Minibinder design review: an Actinomycetes AsnC family transcriptional regulator

Target sequence: MGNEHNVDGIDRAIIDVLVRDARVSNVDLAARVGLTPAPCLRRVRRLEAEGVITGYRARIDPVAAGRSFCVYMQVEIIGTSQRIVEQFEAAVASYDEVTEVRRLYGPVDYLIRVEVADGGAYERFQSERMYPLPAVRRIESYPTMRLIKSSAYDAATATFE

Starting binder sequence: MDFIEEWYELSKEKQHKYFKLAGKTVKEYYKENGIDPFDFVNSYTPELRDLLKKVAEEFVNSQ

In silico complex, binder last:
Amino acid sequence: MGNEHNVDGIDRAIIDVLVRDARVSNVDLAARVGLTPAPCLRRVRRLEAEGVITGYRARIDPVAAGRSFCVYMQVEIIGTSQRIVEQFEAAVASYDEVTEVRRLYGPVDYLIRVEVADGGAYERFQSERMYPLPAVRRIESYPTMRLIKSSAYDAATATFE
Amino acid sequence: MDFIEEWYELSKEKQHKYFKLAGKTVKEYYKENGIDPFDFVNSYTPELRDLLKKVAEEFVNSQ
């Protein structure tokens, strides 16, 4: 698929509403963007079919989910065969604790984001799930203190008093 | 070494058995060497890496 999508001004208005409130009714969405419901729904369906809208997901408070301890791992792997790379990537992508895996340019091969309940859970994750992977050459872990800003992830420090 | 590719050919059941063995190996290594497992920056030493590679190779060869 190419990078070019036919997104016009009305489509952009639809997207702007949906990024803030994906549970808006089609009737309300249509009214907000100056359409009747049928053409609005057709545009939403087209944006979904074309891959402009890639999906919908609930955003969950990490504290409520028991995943408030966030760590970034820098990982170097041994070997360069495609099979070893694919198997390492499949393994780390399969871990529920892992929220993001990025292949990097440069001396570090991967940046991996992990969410667990606490430091003890992270220690067990490292020692039982990461260190034993045969392709691993080096791991450096950076536990995080605070989330200052993210468009993708919510803060773990939701104290409401 | 050839054992890495052979390890990936193991059944998931055997891989799971290896992970249990490896996890125990890590805990024993920390105890024997006085390493704080919560020092996340420094707990993956070259010595531990080499030990785990040897454990993986021996595991594969015993299968």

The site on this AsnC family regulator centers on a largely hydrophobic loop, Tyr131 to Val136, which leads into a strand bearing Arg137 and Ile139. Helical patches around Ile84 and from Gly119 to Arg129 flank it. The binder approaches with three helices and the loop between the last two. Residues named below belong to the binder if numbered 63 or lower, and otherwise to the target.

Every structure and reported effect comes from a model's prediction of the interface, not from measurement. Each design is built on and compared with the baseline, the best design up to that point.

1. W7H+E9R. In the binder's first helix, Trp7 rests on Pro134 and Glu9 forms a salt bridge with Arg83. Predicted affinity falls, and the model finds no reliable pose. A smaller ring over the proline or a positive charge facing Arg83 could be responsible.

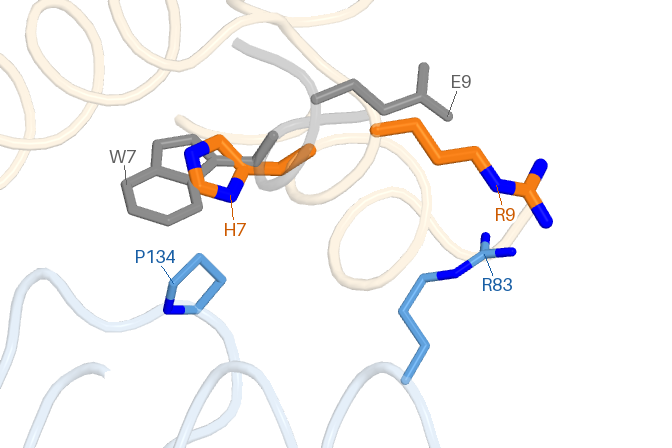
W7H+E9R near target Arg83 and Pro134, with old side chains gray, new ones orange and target residues blue. Throughout, dashed lines are the polar contacts of just the one model drawn; the text goes by what most predictions agree on, which may be fewer bonds.

2. Y18L. Tyr18, in the second helix, lies against Pro132 and hydrogen-bonds to its backbone. This substitution is predicted to impair binding, leaving the placement uncertain. Leucine has neither the ring nor the hydroxyl, so both may matter.

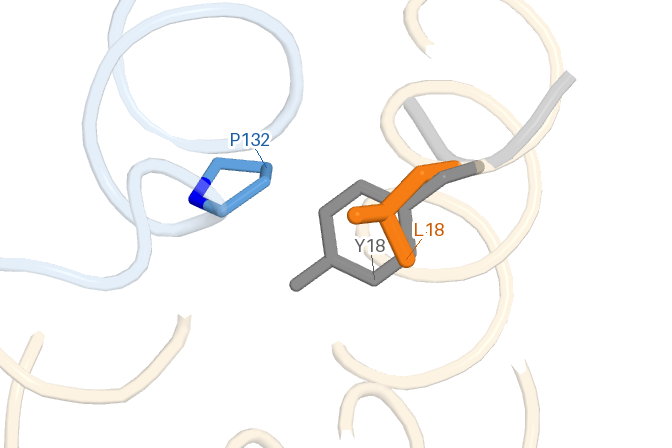
Y18L overlaid on the earlier pose, beside target Pro132.

3. R49E. Arg49, in the third helix, leans on Arg137, bringing two positive charges together. Computed binding is essentially unchanged, and the baseline stays. Glu49 touches Arg137 without forming a salt bridge, which may explain why reversing the charge gains nothing.

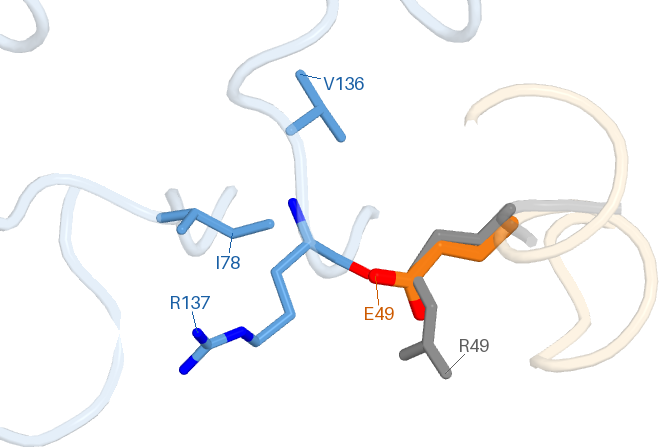
R49E with target Ile78, Val136 and Arg137.

4. K53W. Lys53, also in the third helix, hydrogen-bonds to the backbone of Pro134 and Val136. Predicted affinity rises sharply, making this the new baseline. Trp53 keeps a bond to Val136 and adds packing against Ile78 and Ala135, while Tyr8 and Tyr44 gain hydrogen bonds. The indole probably suits this spot because it covers nonpolar surface while still donating a hydrogen bond.

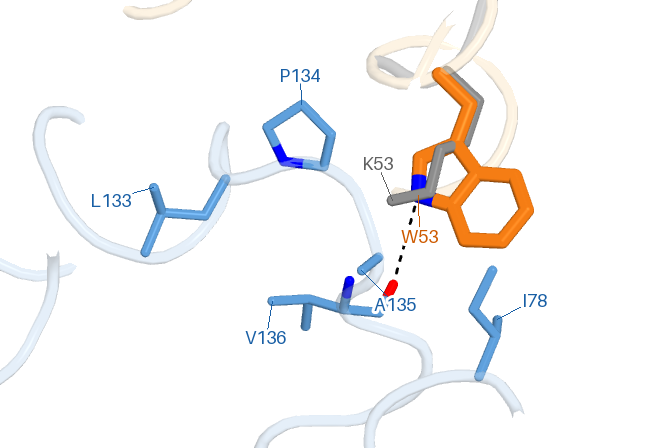
K53W among target Ile78 and Leu133 to Val136.

5. Y8F+Y18K+Y44F+A56K. Tyr8 contacts Ile84, Gln87, Phe88 and Pro134, Tyr18 sits on Pro132, Tyr44 reaches Tyr131 and the strand, and Ala56 grazes Pro134. The design comes out far behind in the prediction, with no dependable pose. All three tyrosines lose hydroxyls that bonded to target backbone, but no single substitution can be blamed.

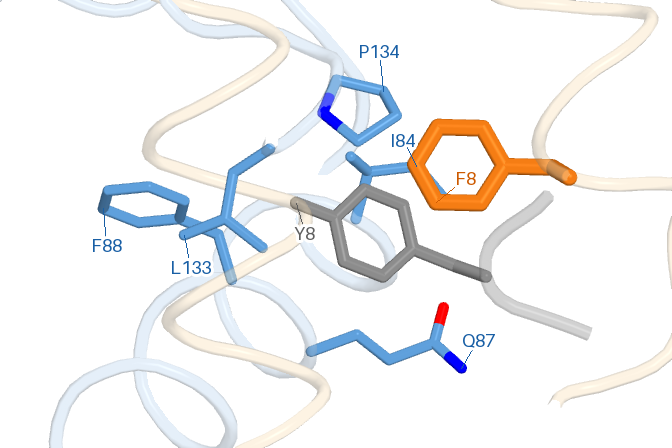
Y8F overlaid on the earlier pose, near target Ile84, Gln87, Phe88 and Pro134.

6. F19W. From the second helix, Phe19 covers Pro132 and Leu133. Computed binding goes down. The binder shifts, Trp19 meets Tyr131 and Pro132 instead, and the first helix loses contacts as the binder's loop gains some along the strand. The larger ring may not fit the original seat.

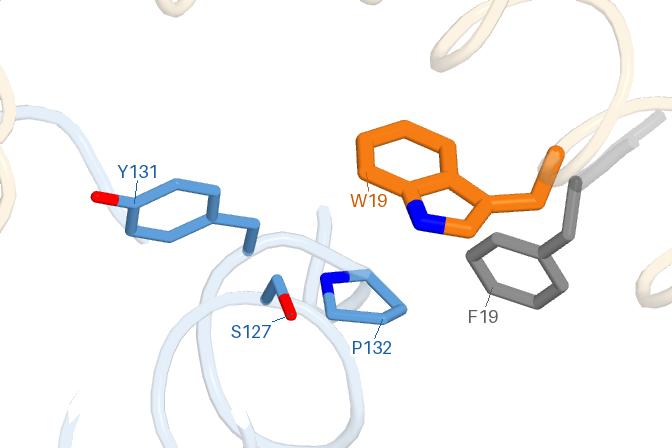
F19W near target Ser127, Tyr131 and Pro132, with the old binder overlaid on the new pose.

7. W7F+H16E+G23S+Y30W. Trp7 touches Leu133 and Pro134. Along the second helix, His16 has no steady partner, Gly23 brushes Ser127, and Tyr30 only skims Glu123, Ser127 and Tyr131. The design outperforms the baseline in silico and replaces it. Phe7 stays on Pro134, Glu16 forms a salt bridge with Arg129, Ser23 meets Glu128, and Trp30 settles onto the residues tyrosine skimmed. Fuller packing and the new charge pair plausibly help, though their shares are unknown.

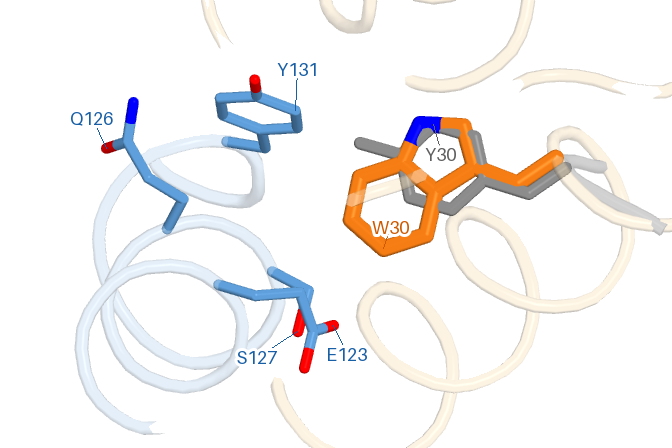
Y30W with target Glu123, Gln126, Ser127 and Tyr131.

8. F7M+R49Y. Phe7 rests on Pro134. In this baseline, Arg49 both touches Arg137 and hydrogen-bonds to the backbone of Tyr131, Leu133 and Val136. Predicted affinity falls steeply. Met7 still reaches Pro134, but Tyr49 merely lies against Val136 and Arg137, and the Glu16 salt bridge disappears. Losing arginine's backbone bonds is a likely contributor.

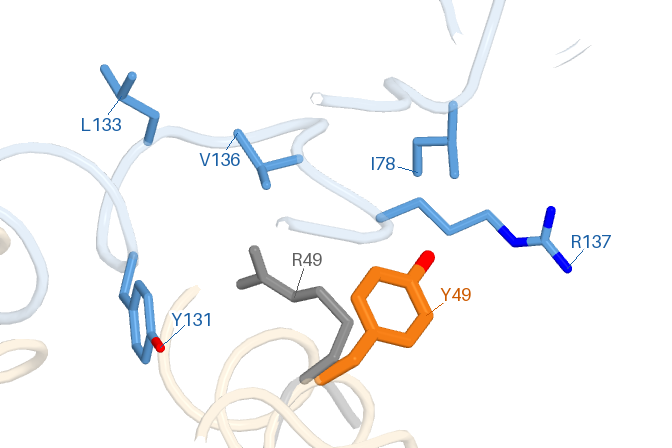
R49Y with target Ile78, Tyr131, Leu133, Val136 and Arg137.

9. F7I+Y8E. Phe7 contacts Pro134, while Tyr8 lies on Gln87 and bonds to Arg83 through its own backbone. The pair is predicted to impair binding severely. Ile7 and Glu8 keep the packing partners, but the bond to Arg83 and the Glu16 salt bridge are gone. This fairly nonpolar patch may prefer rings to a branched chain and a carboxylate.

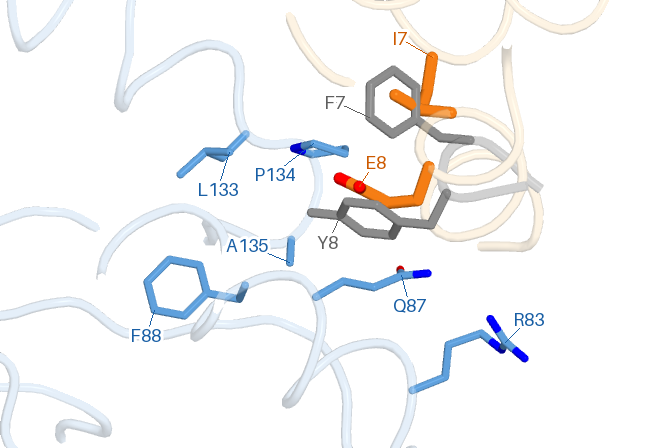
F7I+Y8E near target Arg83, Gln87, Phe88 and Pro134.

10. F38Y+R49E. Phe38, in the binder's loop, covers Gly119 and Gly120, and Arg49 bonds to the target loop's backbone. Computed binding goes down a long way. Tyr38 keeps both contacts, whereas Glu49 retains only Arg137 and Trp53 loses its hydrogen bond. Glutamate cannot donate to backbone carbonyls. R49E was neutral in design 3, when Arg49 lacked those bonds, so its cost may depend on context, though Tyr38 could also contribute.

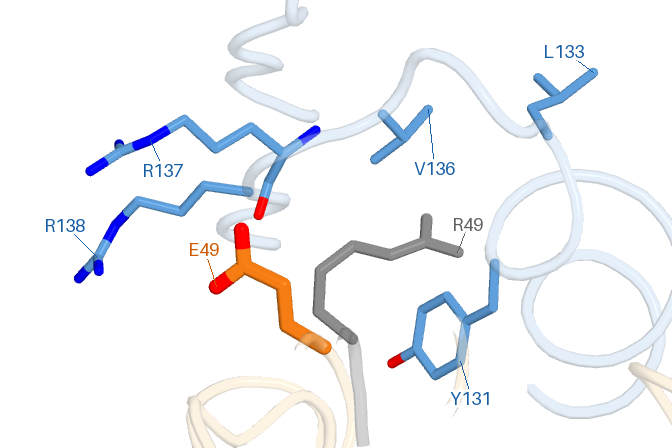
R49E with target Tyr131, Leu133, Val136, Arg137 and Arg138.

11. Y8V+Y18D+F38W+L48M. The original residues lie against Gln87, Pro132, the Gly119 and Gly120 pair, and Tyr131, respectively. This design underperforms badly in silico and cannot be placed with confidence. Removing Tyr18 is a suspect, given design 2, but three other changes cloud the cause.

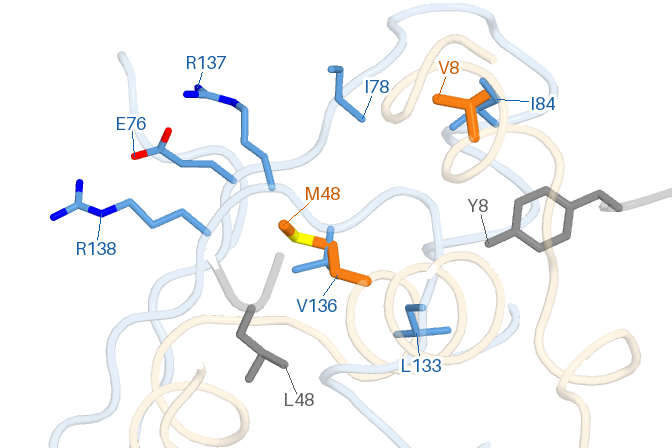
Y8V+L48M overlaid on the earlier pose, with target Ile78, Ile84, Leu133 and Val136 to Arg138.

12. P37H+Y44F. In the binder's loop, Pro37 touches Glu123, and Tyr44 contacts Tyr131, Arg137 and Arg138, bonding to the Arg137 backbone. Predicted affinity holds level, so neither substitution is kept. His37 still meets Glu123, and Phe44 packs against Tyr131, Val136, Arg138 and Ile139. Extra nonpolar contact may offset the lost hydrogen bond.

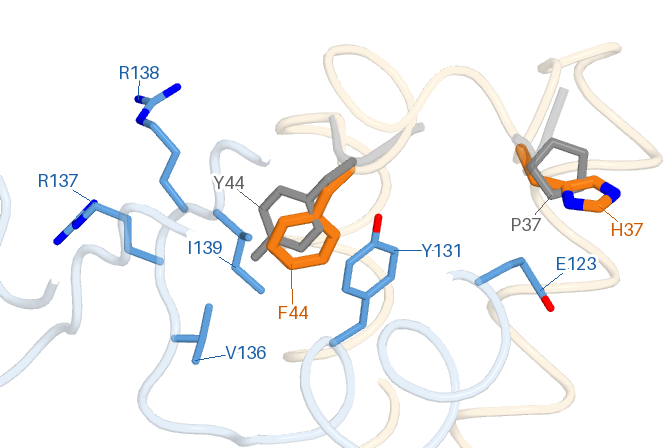
P37H+Y44F with target Glu123, Tyr131 and Val136 to Ile139.

13. I4A+R49V. Ile4, in the first helix, nestles against Ile84, Pro134 and Ala135, while Arg49 holds the target loop's backbone. The design comes out well behind in the prediction. Both replacements hardly reach the target, and Trp53 loses its hydrogen bond. Shortening these side chains probably leaves gaps on both sides of that loop.

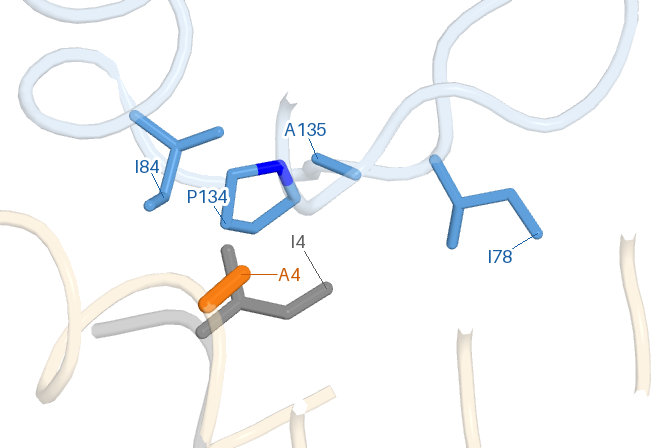
I4A with target Ile78, Ile84, Pro134 and Ala135.

14. R49Y. Here Arg49, bonded to Tyr131, Leu133 and Val136, is changed alone. Computed binding goes down. Tyr49 lies against Val136 and Arg137 without those bonds, and Trp53 loses its hold on Pro134 and Arg137. A ring seems a poor stand-in for guanidinium donors. The larger drop in design 8 suggests F7M added a cost there.

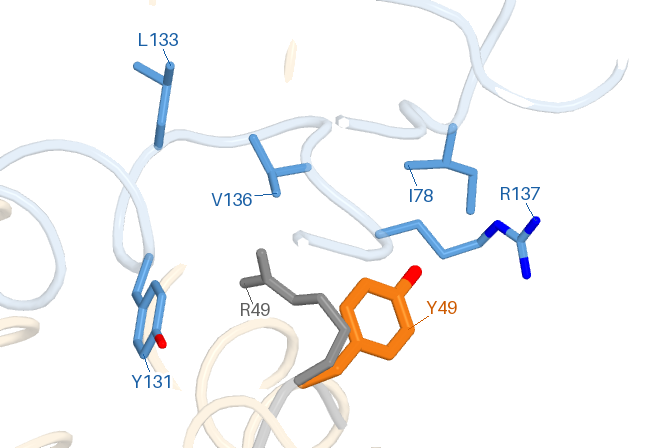
R49Y beside target Ile78, Tyr131, Leu133, Val136 and Arg137.

15. I4E+F7W+E16H+W53K. Ile4 and Phe7 flank Pro134, Glu16 pairs with Arg129, and Trp53 contacts Ile78, Arg137 and the Pro134 backbone. Predicted affinity falls heavily, and no convincing pose emerges. Three substitutions restore starting residues, undoing K53W among them, and the fourth puts a charge on a hydrophobic patch. Several losses probably combine.

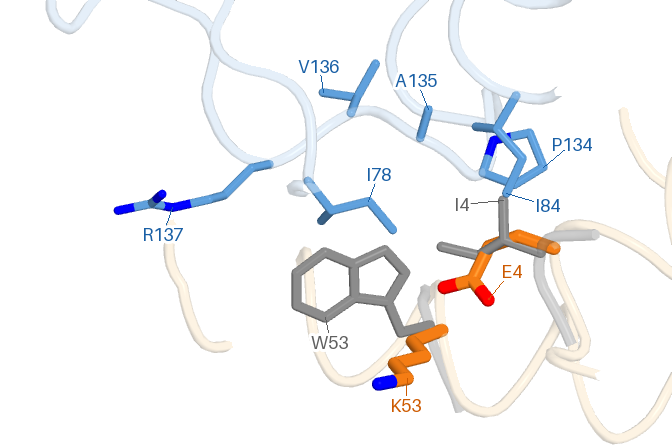
I4E+W53K with target Ile78, Ile84 and Pro134 to Arg137.

16. Y44R. Tyr44 lies across Tyr131, Arg137 and Arg138 and bonds to the Arg137 backbone. The substitution is predicted to impair binding. Arg44 bonds to the backbone of Tyr131, Val136 and Arg137 but packs only against Tyr131. Ring packing appears to matter more here than added hydrogen bonds, and nearby arginines may repel the new charge.

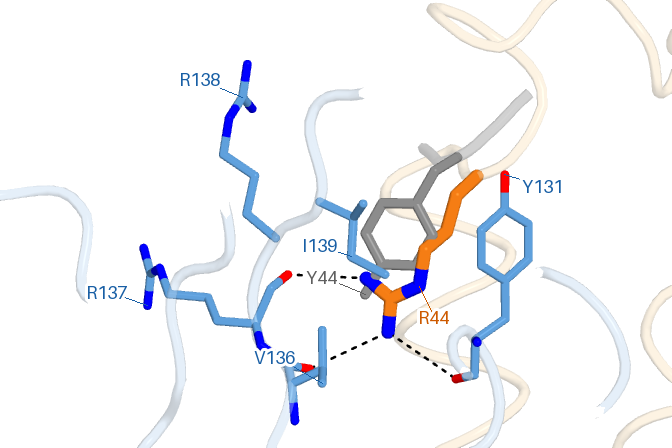
Y44R with target Tyr131 and Val136 to Ile139.

17. S23T. Ser23 touches Glu128 from the second helix. The design ties with the baseline in silico and is not retained. Thr23 adds a bond to the Ser127 backbone, while Lys27 switches its salt bridge from Glu128 to Glu123. Either small hydroxyl side chain seems to fit.

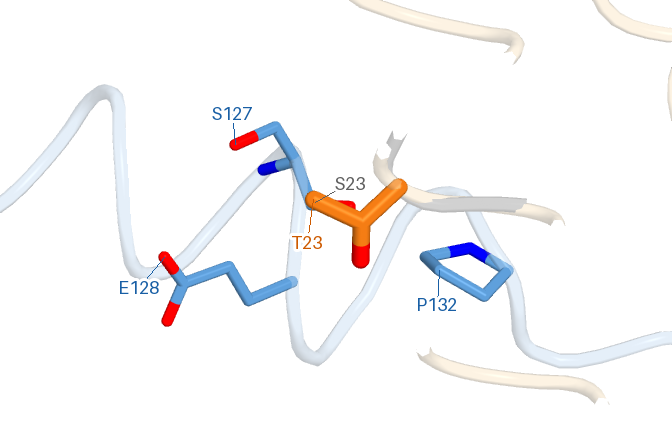
S23T with target Ser127, Glu128 and Pro132.

18. V26I+Y44F. Val26, in the second helix, contacts Ser127 and Tyr131, and Tyr44 spans Tyr131 and the strand. Computed binding goes up, and both substitutions are kept. Ile26 extends to Pro132, Phe44 lies against Tyr131, Val136 and Ile139, and Lys27 gains a bond to Ser127. The lack of change with Y44F in design 12 points toward isoleucine's extra reach, but neither substitution is tested alone.

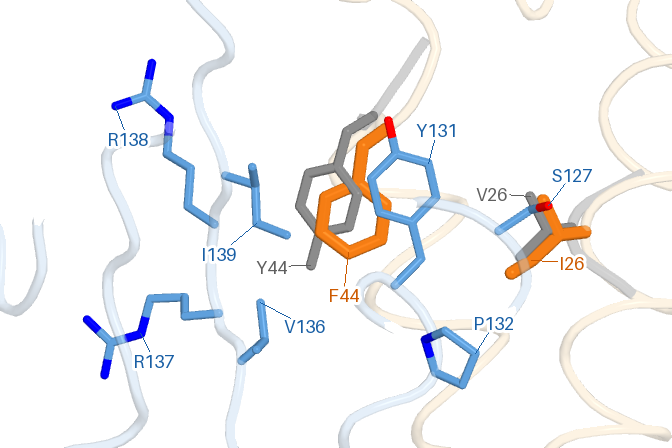
V26I+Y44F with target Ser127, Tyr131, Pro132 and Val136 to Ile139.

Design 18 is the best overall, with a confidently modelled interface and predicted binding far above the start. It carries W7F+H16E+G23S+V26I+Y30W+Y44F+K53W.

Final binder sequence: MDFIEEFYELSKEKQEKYFKLASKTIKEYWKENGIDPFDFVNSFTPELRDLLWKVAEEFVNSQ

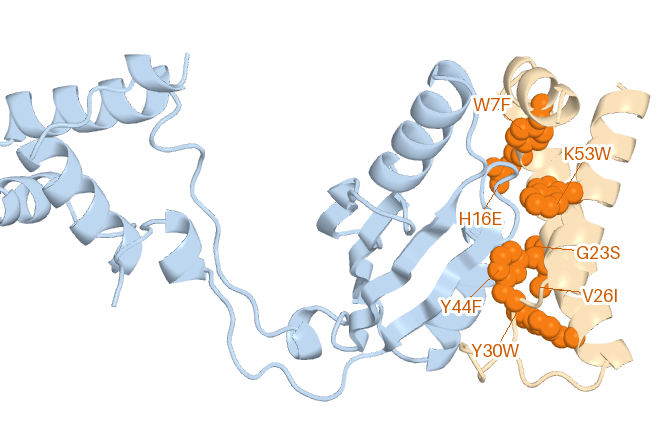
The final complex, with the target pale blue, the binder pale orange and side chains that differ from the start as orange spheres.

The predictions favor a binder that surrounds the target's Tyr131 to Val136 loop with nonpolar side chains and hydrogen-bonds to its backbone. The clearest preferences are tryptophan at 53 against Ile78, tyrosine at 18 and phenylalanine at 19 over Pro132, a ring at 44 and, in the later designs, arginine at 49 donating to backbone carbonyls. Support from combined substitutions extends to Ile4 and Phe7 around Pro134, Tyr8 on Gln87, Ile26 and Trp30 beside Tyr131, and Glu16 opposite Arg129. Serine or threonine serves at 23. Phe40 also covers a broad patch around Tyr122, although it is never varied.

The predictions argue against enlarging Phe19 to tryptophan, removing the ring at 18 or 44, or giving up Arg49's backbone bonds. Designs that shorten or add charge to positions 4 and 8 also fare poorly, though always alongside other changes.